Designing a minibinder against a Flavobacteriales DUF2490 domain-containing protein

Our target is a DUF2490 domain-containing protein from Flavobacteriales: MKSFKIFIIAFMCCSSMLFGQNTKENDLGAWYMYFYTTKIKNSAFSIQGDVQYRNFNTIGDLEQLLLRSAVTYSPKNTNVTLALGFANITTGVIGENDDTINENRIYQEGLLPQKVGERLYFTHRIRYEQRFIENQDFRTRIRYNMSLNVPLNKNKIEKNTLYAALYNEIFINGKKNIGNNRIVNVFDRNRFYVGLGYGITKKIRAQLGFMNQSTENAGKDQLQFSIHHSF

We start from this three-helix minibinder of 77 residues: DEVEEMLEELKRLYEEVKKLAMDDNAPDEEFYKKLNEFVKAQEKANEMKNPEARRLMIELLYDAILLLIKDVIEESQ

Folding the sequences together gives this model.
Amino acid sequence: MKSFKIFIIAFMCCSSMLFGQNTKENDLGAWYMYFYTTKIKNSAFSIQGDVQYRNFNTIGDLEQLLLRSAVTYSPKNTNVTLALGFANITTGVIGENDDTINENRIYQEGLLPQKVGERLYFTHRIRYEQRFIENQDFRTRIRYNMSLNVPLNKNKIEKNTLYAALYNEIFINGKKNIGNNRIVNVFDRNRFYVGLGYGITKKIRAQLGFMNQSTENAGKDQLQFSIHHSF
Amino acid sequence: DEVEEMLEELKRLYEEVKKLAMDDNAPDEEFYKKLNEFVKAQEKANEMKNPEARRLMIELLYDAILLLIKDVIEESQ
Repeated sequence: MKSFKIFIIAFMCCSSMLFGQNTKENDLGAWYMYFYTTKIKNSAFSIQGDVQYRNFNTIGDLEQLLLRSAVTYSPKNTNVTLALGFANITTGVIGENDDTINENRIYQEGLLPQKVGERLYFTHRIRYEQRFIENQDFRTRIRYNMSLNVPLNKNKIEKNTLYAALYNEIFINGKKNIGNNRIVNVFDRNRFYVGLGYGITKKIRAQLGFMNQSTENAGKDQLQFSIHHSF
Repeated sequence: DEVEEMLEELKRLYEEVKKLAMDDNAPDEEFYKKLNEFVKAQEKANEMKNPEARRLMIELLYDAILLLIKDVIEESQ
């Protein structure tokens, strides 16, 4: 009973911000995301990817469109998953200007799930990216994501599971000089996320939460809504 | 000021609804009544379009989620 009541409180906090307004500095961003994975029949390989529509504010003003796809390999004798992927990113500029910047990425990734106790599902992800950004020299970046999913009403995430979701991700640039007299920090950014999820079917779950993205110079909160689809 | 009063009201109502949620002896009707007051205060804060109120709501969400996780850990003992 008390867990259900606390969940209702959390849900009301979450949903109230969907109807809130941002009109000036520190606008709440919004990311609408679809993630998919599908196993290649009778093999240790899968295809996964995502589409992300990222706005500077909750209703519009496109910040980024991400299209991503990867092949994964999950060897039978370990619990590590390896991935080789490609992404295309289109980045917009706030305001009236329709100019965009394009980026292509190739990346290598390792994923390690770690269950602690009966209900704490951690996942560690290390990703190494080669970045081909319009009007910049070749760049690389390393990312580490530690995520935690905690089923609230069941022991695992499945149909009708309510769960808490958190993650932290740090981004480290591979070099400082990126051409055209531009310098970036070794530390690129950090992301911290808190949210709630629900298993809609055996194959589909939805998540709603908030992510703070911090760079050396700025922080910005983002609403994140995501659909996760395995088929 | 008006913003500060609104933020304090939101905090107060959150603590009250949380206290009722944690109290096994509190009637469900009392919890839902206080929850409705909290929701109405959230609606008023949203009409003010204030970034401090938004940040507070994110902090309250985090507090509530930590309580849910703590409850899960205690159930496992």

The site has two parts. One is the target's largely hydrophobic N-terminal helix, running from K2 to G20. The other is a neighboring surface of strands, including V150, L166, V194, L196 and F210. Binder helices 1 and 2 lie along the target helix, while helix 3 touches both parts. All structures and effects on binding here are computed estimates, and none has been measured.

We begin with V72K, near the end of binder helix 3. Relative to the starting design, it makes an about equivalent binder, as predicted. Valine touches the target's R119, V150 and L152. Lysine gives up V150 but hydrogen-bonds to the L152 backbone. Meanwhile R119 trades a salt bridge with the binder's E75 for a hydrogen bond with its S76. The exchanges may simply cancel, and the starting design remains the current lead.

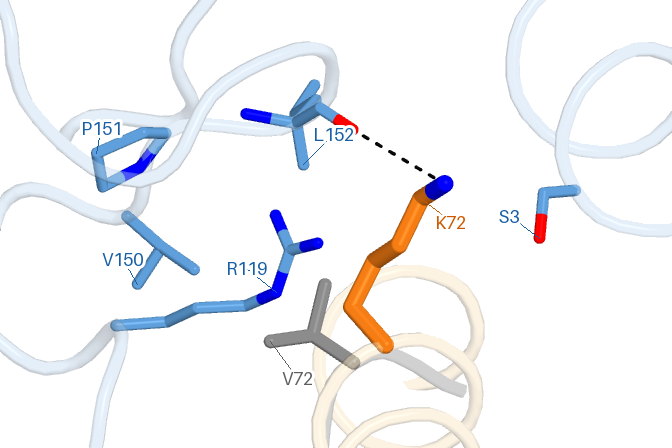
V72K beside target R119, V150 and L152, with the old side chain gray, the new one orange and target residues blue. These views use one predicted model apiece and draw its polar contacts as dashes; the description keeps to bonds found in a majority of the models.

Next is L61F, in the middle of helix 3, and the variant is predicted to outperform the current lead. Leucine meets A10, C13 and C14 on the target helix and F210 on a strand. Phenylalanine keeps these and reaches the target's V194, G195 and L196. The larger ring probably fills the hydrophobic space between helix and strands more completely. We carry it forward.

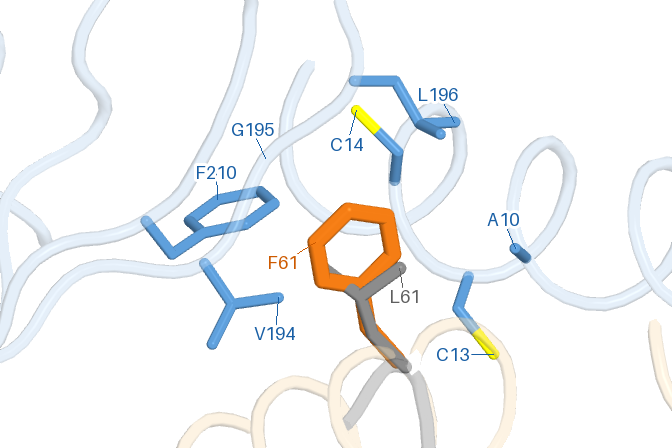
L61F among target A10, C13, C14, V194, G195, L196 and F210.

Now take F38E, on helix 2. The expectation is that it greatly weakens binding. Phenylalanine rests against the target's C13, but the glutamate variant cannot be placed reliably, so we have no new contacts to read. A charge is plausibly unwelcome on this nonpolar face.

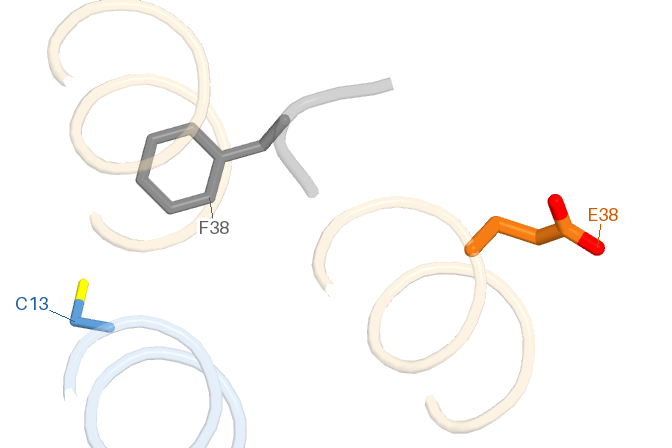
F38E near target C13, with the variant laid onto the earlier design's pose.

With F38Y at the same position, predicted affinity comes out behind the current lead. Tyrosine still touches the target's C13, so losing that contact is not the explanation. Taken with glutamate, it suggests that polarity is costly here, even a single hydroxyl. F38 stays.

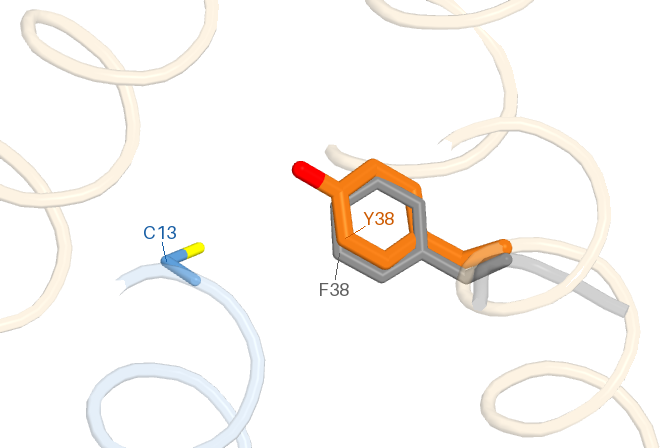
F38Y next to target C13.

We try L68I on helix 3, and modelled binding drops. Leucine contacts the target's S3, I6, F7 and L152, whereas isoleucine loses S3. The two are the same size, so leucine's shape, branching farther from the backbone, seems to matter.

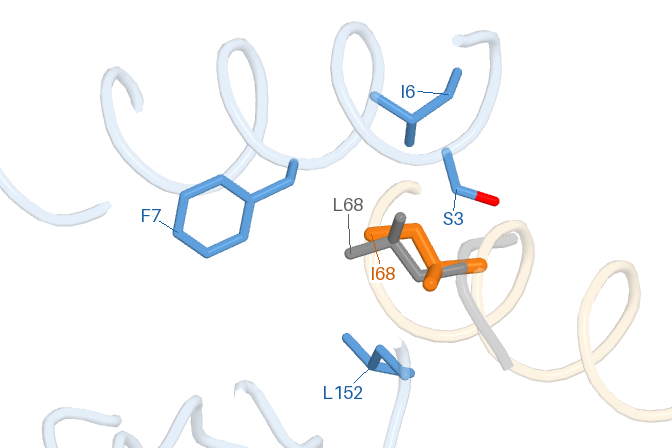
L68I with target S3, I6, F7 and L152.

On helix 2, V39I makes a better predicted binder than the current lead. Both residues lie against the target's M12, and elsewhere the target's I6 switches partners from binder L67 to A21. The extra carbon may cover the methionine more fully, though the contacts do not settle this. I39 joins F61 in the current lead.

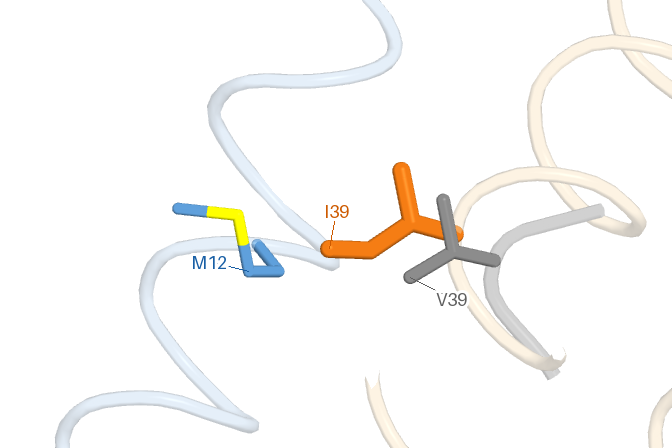
V39I beside target M12.

The next step is N46T, farther along helix 2, and the variant is computed to underperform the current lead by a wide margin. Asparagine hydrogen-bonds to the backbone of the target's S16, while threonine only touches G20. Threonine is polar too, but probably too short to make that bond.

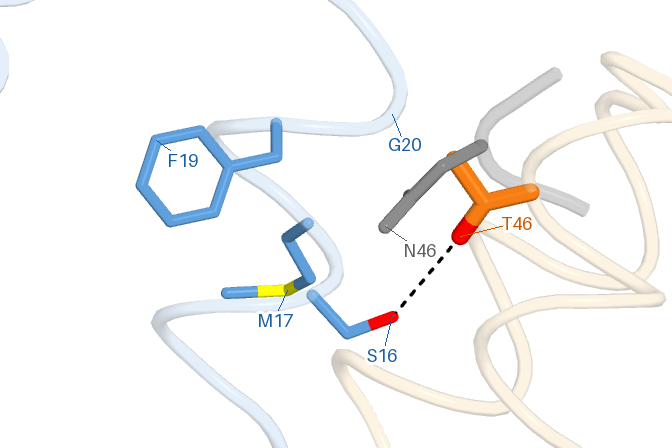
N46T near target S16, M17, F19 and G20.

What about R54K, early in helix 3? The prediction is that it weakens binding. Arginine lies against the target's M17 and loop residues N26 and L28, but lysine merely grazes M17 and Q21. Since the charge is unchanged, arginine's reach and broad, flat tip are likely what count.

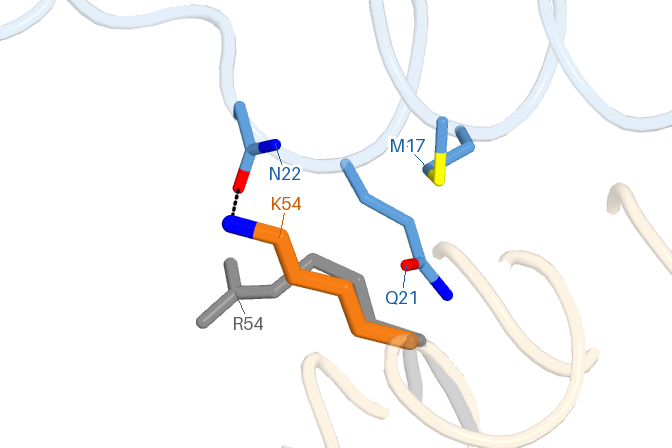
R54K near target M17, Q21 and N22, with the old binder laid onto the new pose.

For V17L on binder helix 1, computed affinity comes out far behind the current lead. Both side chains touch the target's I9, and the contacts offer little explanation for so large a loss. Perhaps leucine crowds a space that valine already fills.

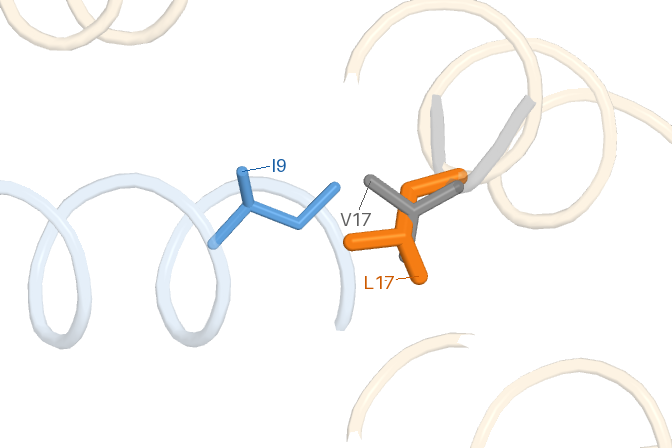
V17L next to target I9.

We try L35V on helix 2, and predicted binding falls sharply. Leucine only brushes the target's I8, I9 and M12, while valine settles against M12. Farther away, binder F61 loses target L196 and binder V72 loses target V150. Leucine may help seat the whole bundle, a job for which the shorter, less helix-friendly valine seems ill suited.

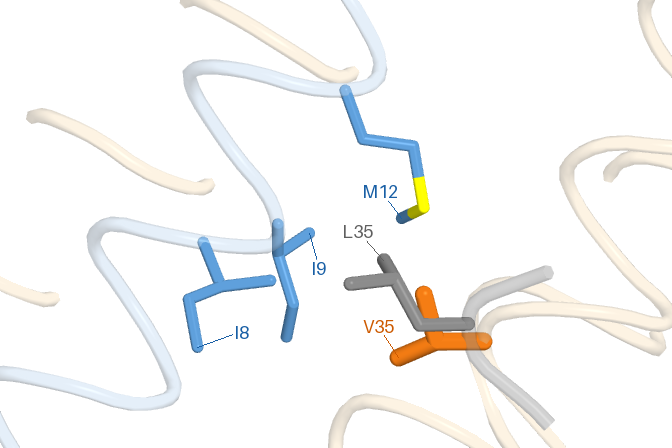
L35V with target I8, I9 and M12.

Relative to the current lead, D71Y on helix 3 makes a poorer predicted binder. Aspartate hydrogen-bonds to the target's S3. Tyrosine gives that up to lean on K2 and I6. At the start of the target helix, where a negative charge is generally welcome, added surface apparently cannot replace the polar interaction.

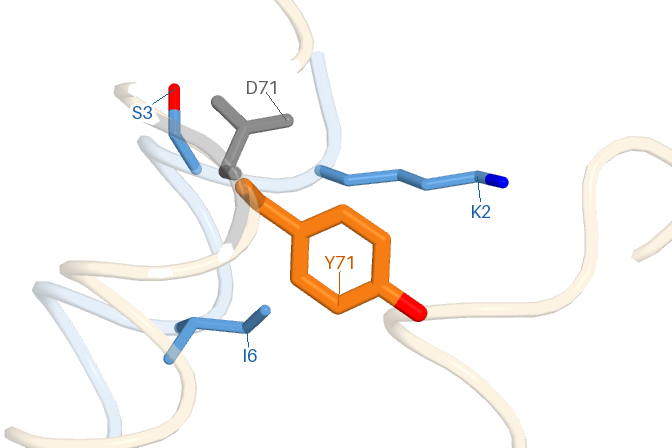
D71Y beside target K2, S3 and I6.

Back on helix 2, we assess L35G, and the variant is expected to underperform the current lead badly. Leucine's light contacts with the target's I8, I9 and M12 dwindle to a trace at M12, and binder F61 again loses target L196. Glycine, like valine, is smaller and a poorer helix former, which fits a structural role for L35.

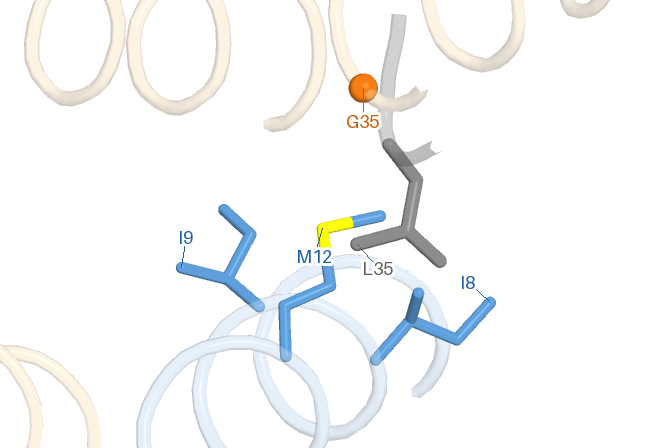
L35G with target I8, I9 and M12.

Then comes L68S on helix 3, which is predicted to weaken binding. Serine keeps the target's L152 but loses S3, I6 and F7. As with isoleucine, the likely cost is a poorer hold on the beginning of the target helix.

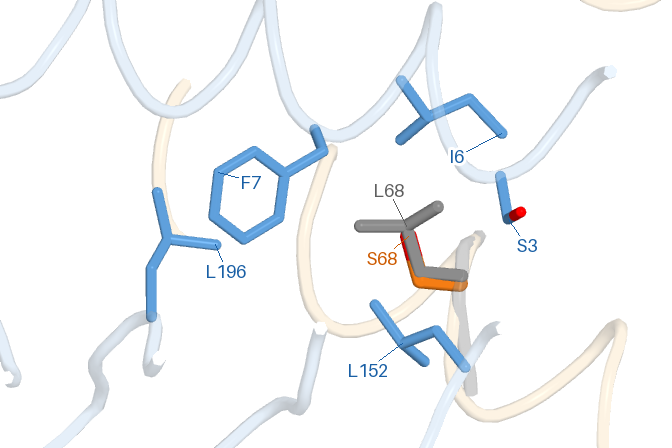
L68S among target S3, I6, F7, L152 and L196.

For Q42H on helix 2, modelled affinity comes out behind the current lead. Glutamine rests against the target's S16. Histidine hydrogen-bonds to that serine and touches C13 and M17, so the contacts alone would suggest a gain. A rigid ring may fit less comfortably than a flexible chain.

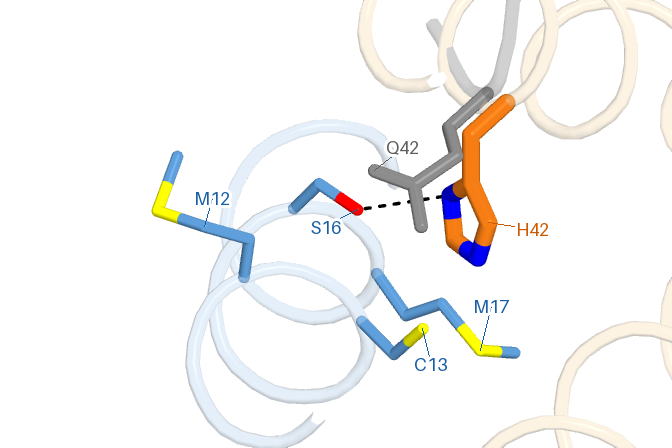
Q42H near target M12, C13, S16 and M17.

We try F61L, restoring the original residue on helix 3, and computed binding drops steeply. Leucine retains the target's A10, C13, C14 and F210 but no longer reaches V194, G195 or L196. This supports our reading that the ring's value lies in bridging to the strands.

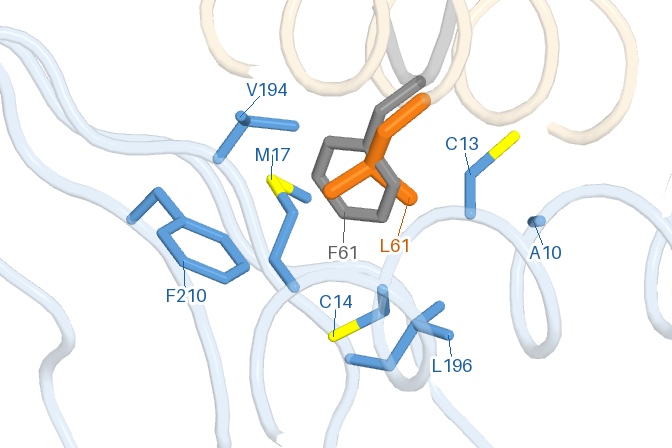
F61L among target A10, C13, C14, V194, L196 and F210.

On helix 2, Q42W makes a far poorer predicted binder than the current lead. Like histidine, tryptophan turns the contact with target S16 into a hydrogen bond and adds C13 and M17, but binder F61 also loses target L196. The bigger ring does more harm, which suggests that bulk here disturbs the fit elsewhere.

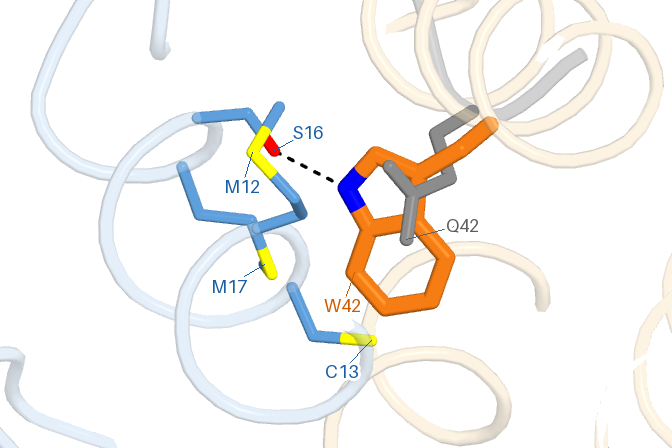
Q42W near target M12, C13, S16 and M17.

We assess I58V on helix 3, and the variant is predicted to outperform the current lead. Isoleucine touches the target's F210 and D221, while valine touches F210 and M17. Binder Y14 also gains target C13, and binder Y62 gains F210. Trimming a carbon may withdraw a nonpolar group from the aspartate and let the neighbors settle closer. We keep V58.

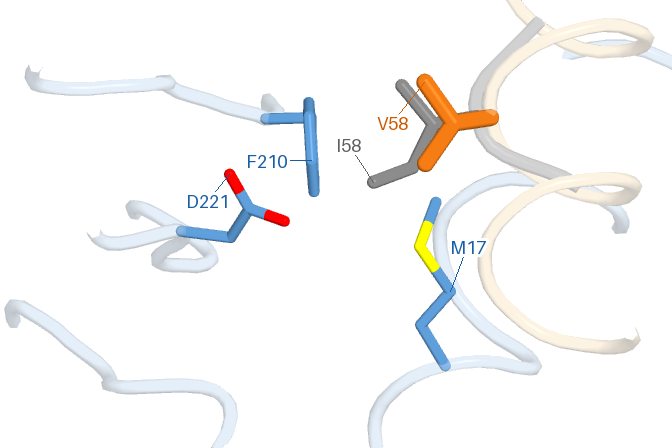
I58V with target M17, F210 and D221.

Farther along helix 3, D71T is expected to weaken binding. Threonine touches the target's K2, S3 and I6 but lacks aspartate's hydrogen bond to S3. As with tyrosine, losing that bond, the charge or both probably outweighs the new contacts, and D71 stays.

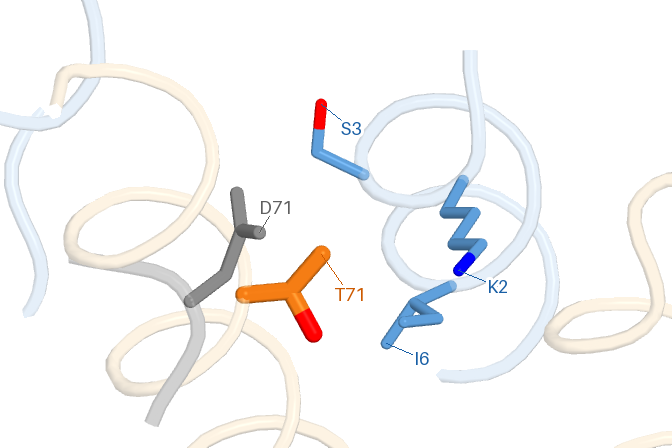
D71T beside target K2, S3 and I6.

The best design therefore carries V39I, I58V and L61F, and is predicted to bind far better than the start, with a confidently modelled interface. Here is its sequence: DEVEEMLEELKRLYEEVKKLAMDDNAPDEEFYKKLNEFIKAQEKANEMKNPEARRLMVELFYDAILLLIKDVIEESQ

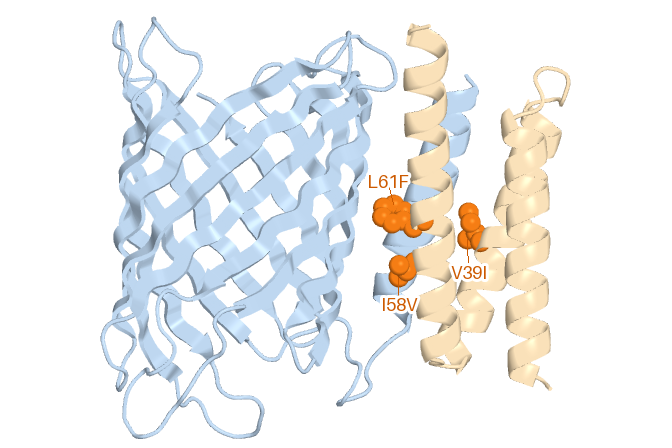
The final complex, with the target pale blue, the binder pale orange and the side chains changed by V39I, I58V and L61F as orange spheres.

So what does this target want? The predictions favor a closely fitted hydrophobic face spanning its N-terminal helix and strands. On binder helix 3, that means phenylalanine at 61 to bridge the two, a compact valine at 58 and leucine at 68. Along the target helix, they favor binder phenylalanine at 38, isoleucine at 39, valine at 17 and leucine at 35, however light that leucine's contacts look.

Around this face, they favor particular polar side chains on the binder: N46 to bond with the backbone of target S16, D71 to bond with target S3, R54 to reach the target loop, and a flexible Q42. They argue against polarity at 38, rings at 42 and smaller residues at 35, 61 or 68. Even conservative changes can be costly, and touching more of the target does not by itself mean stronger predicted binding.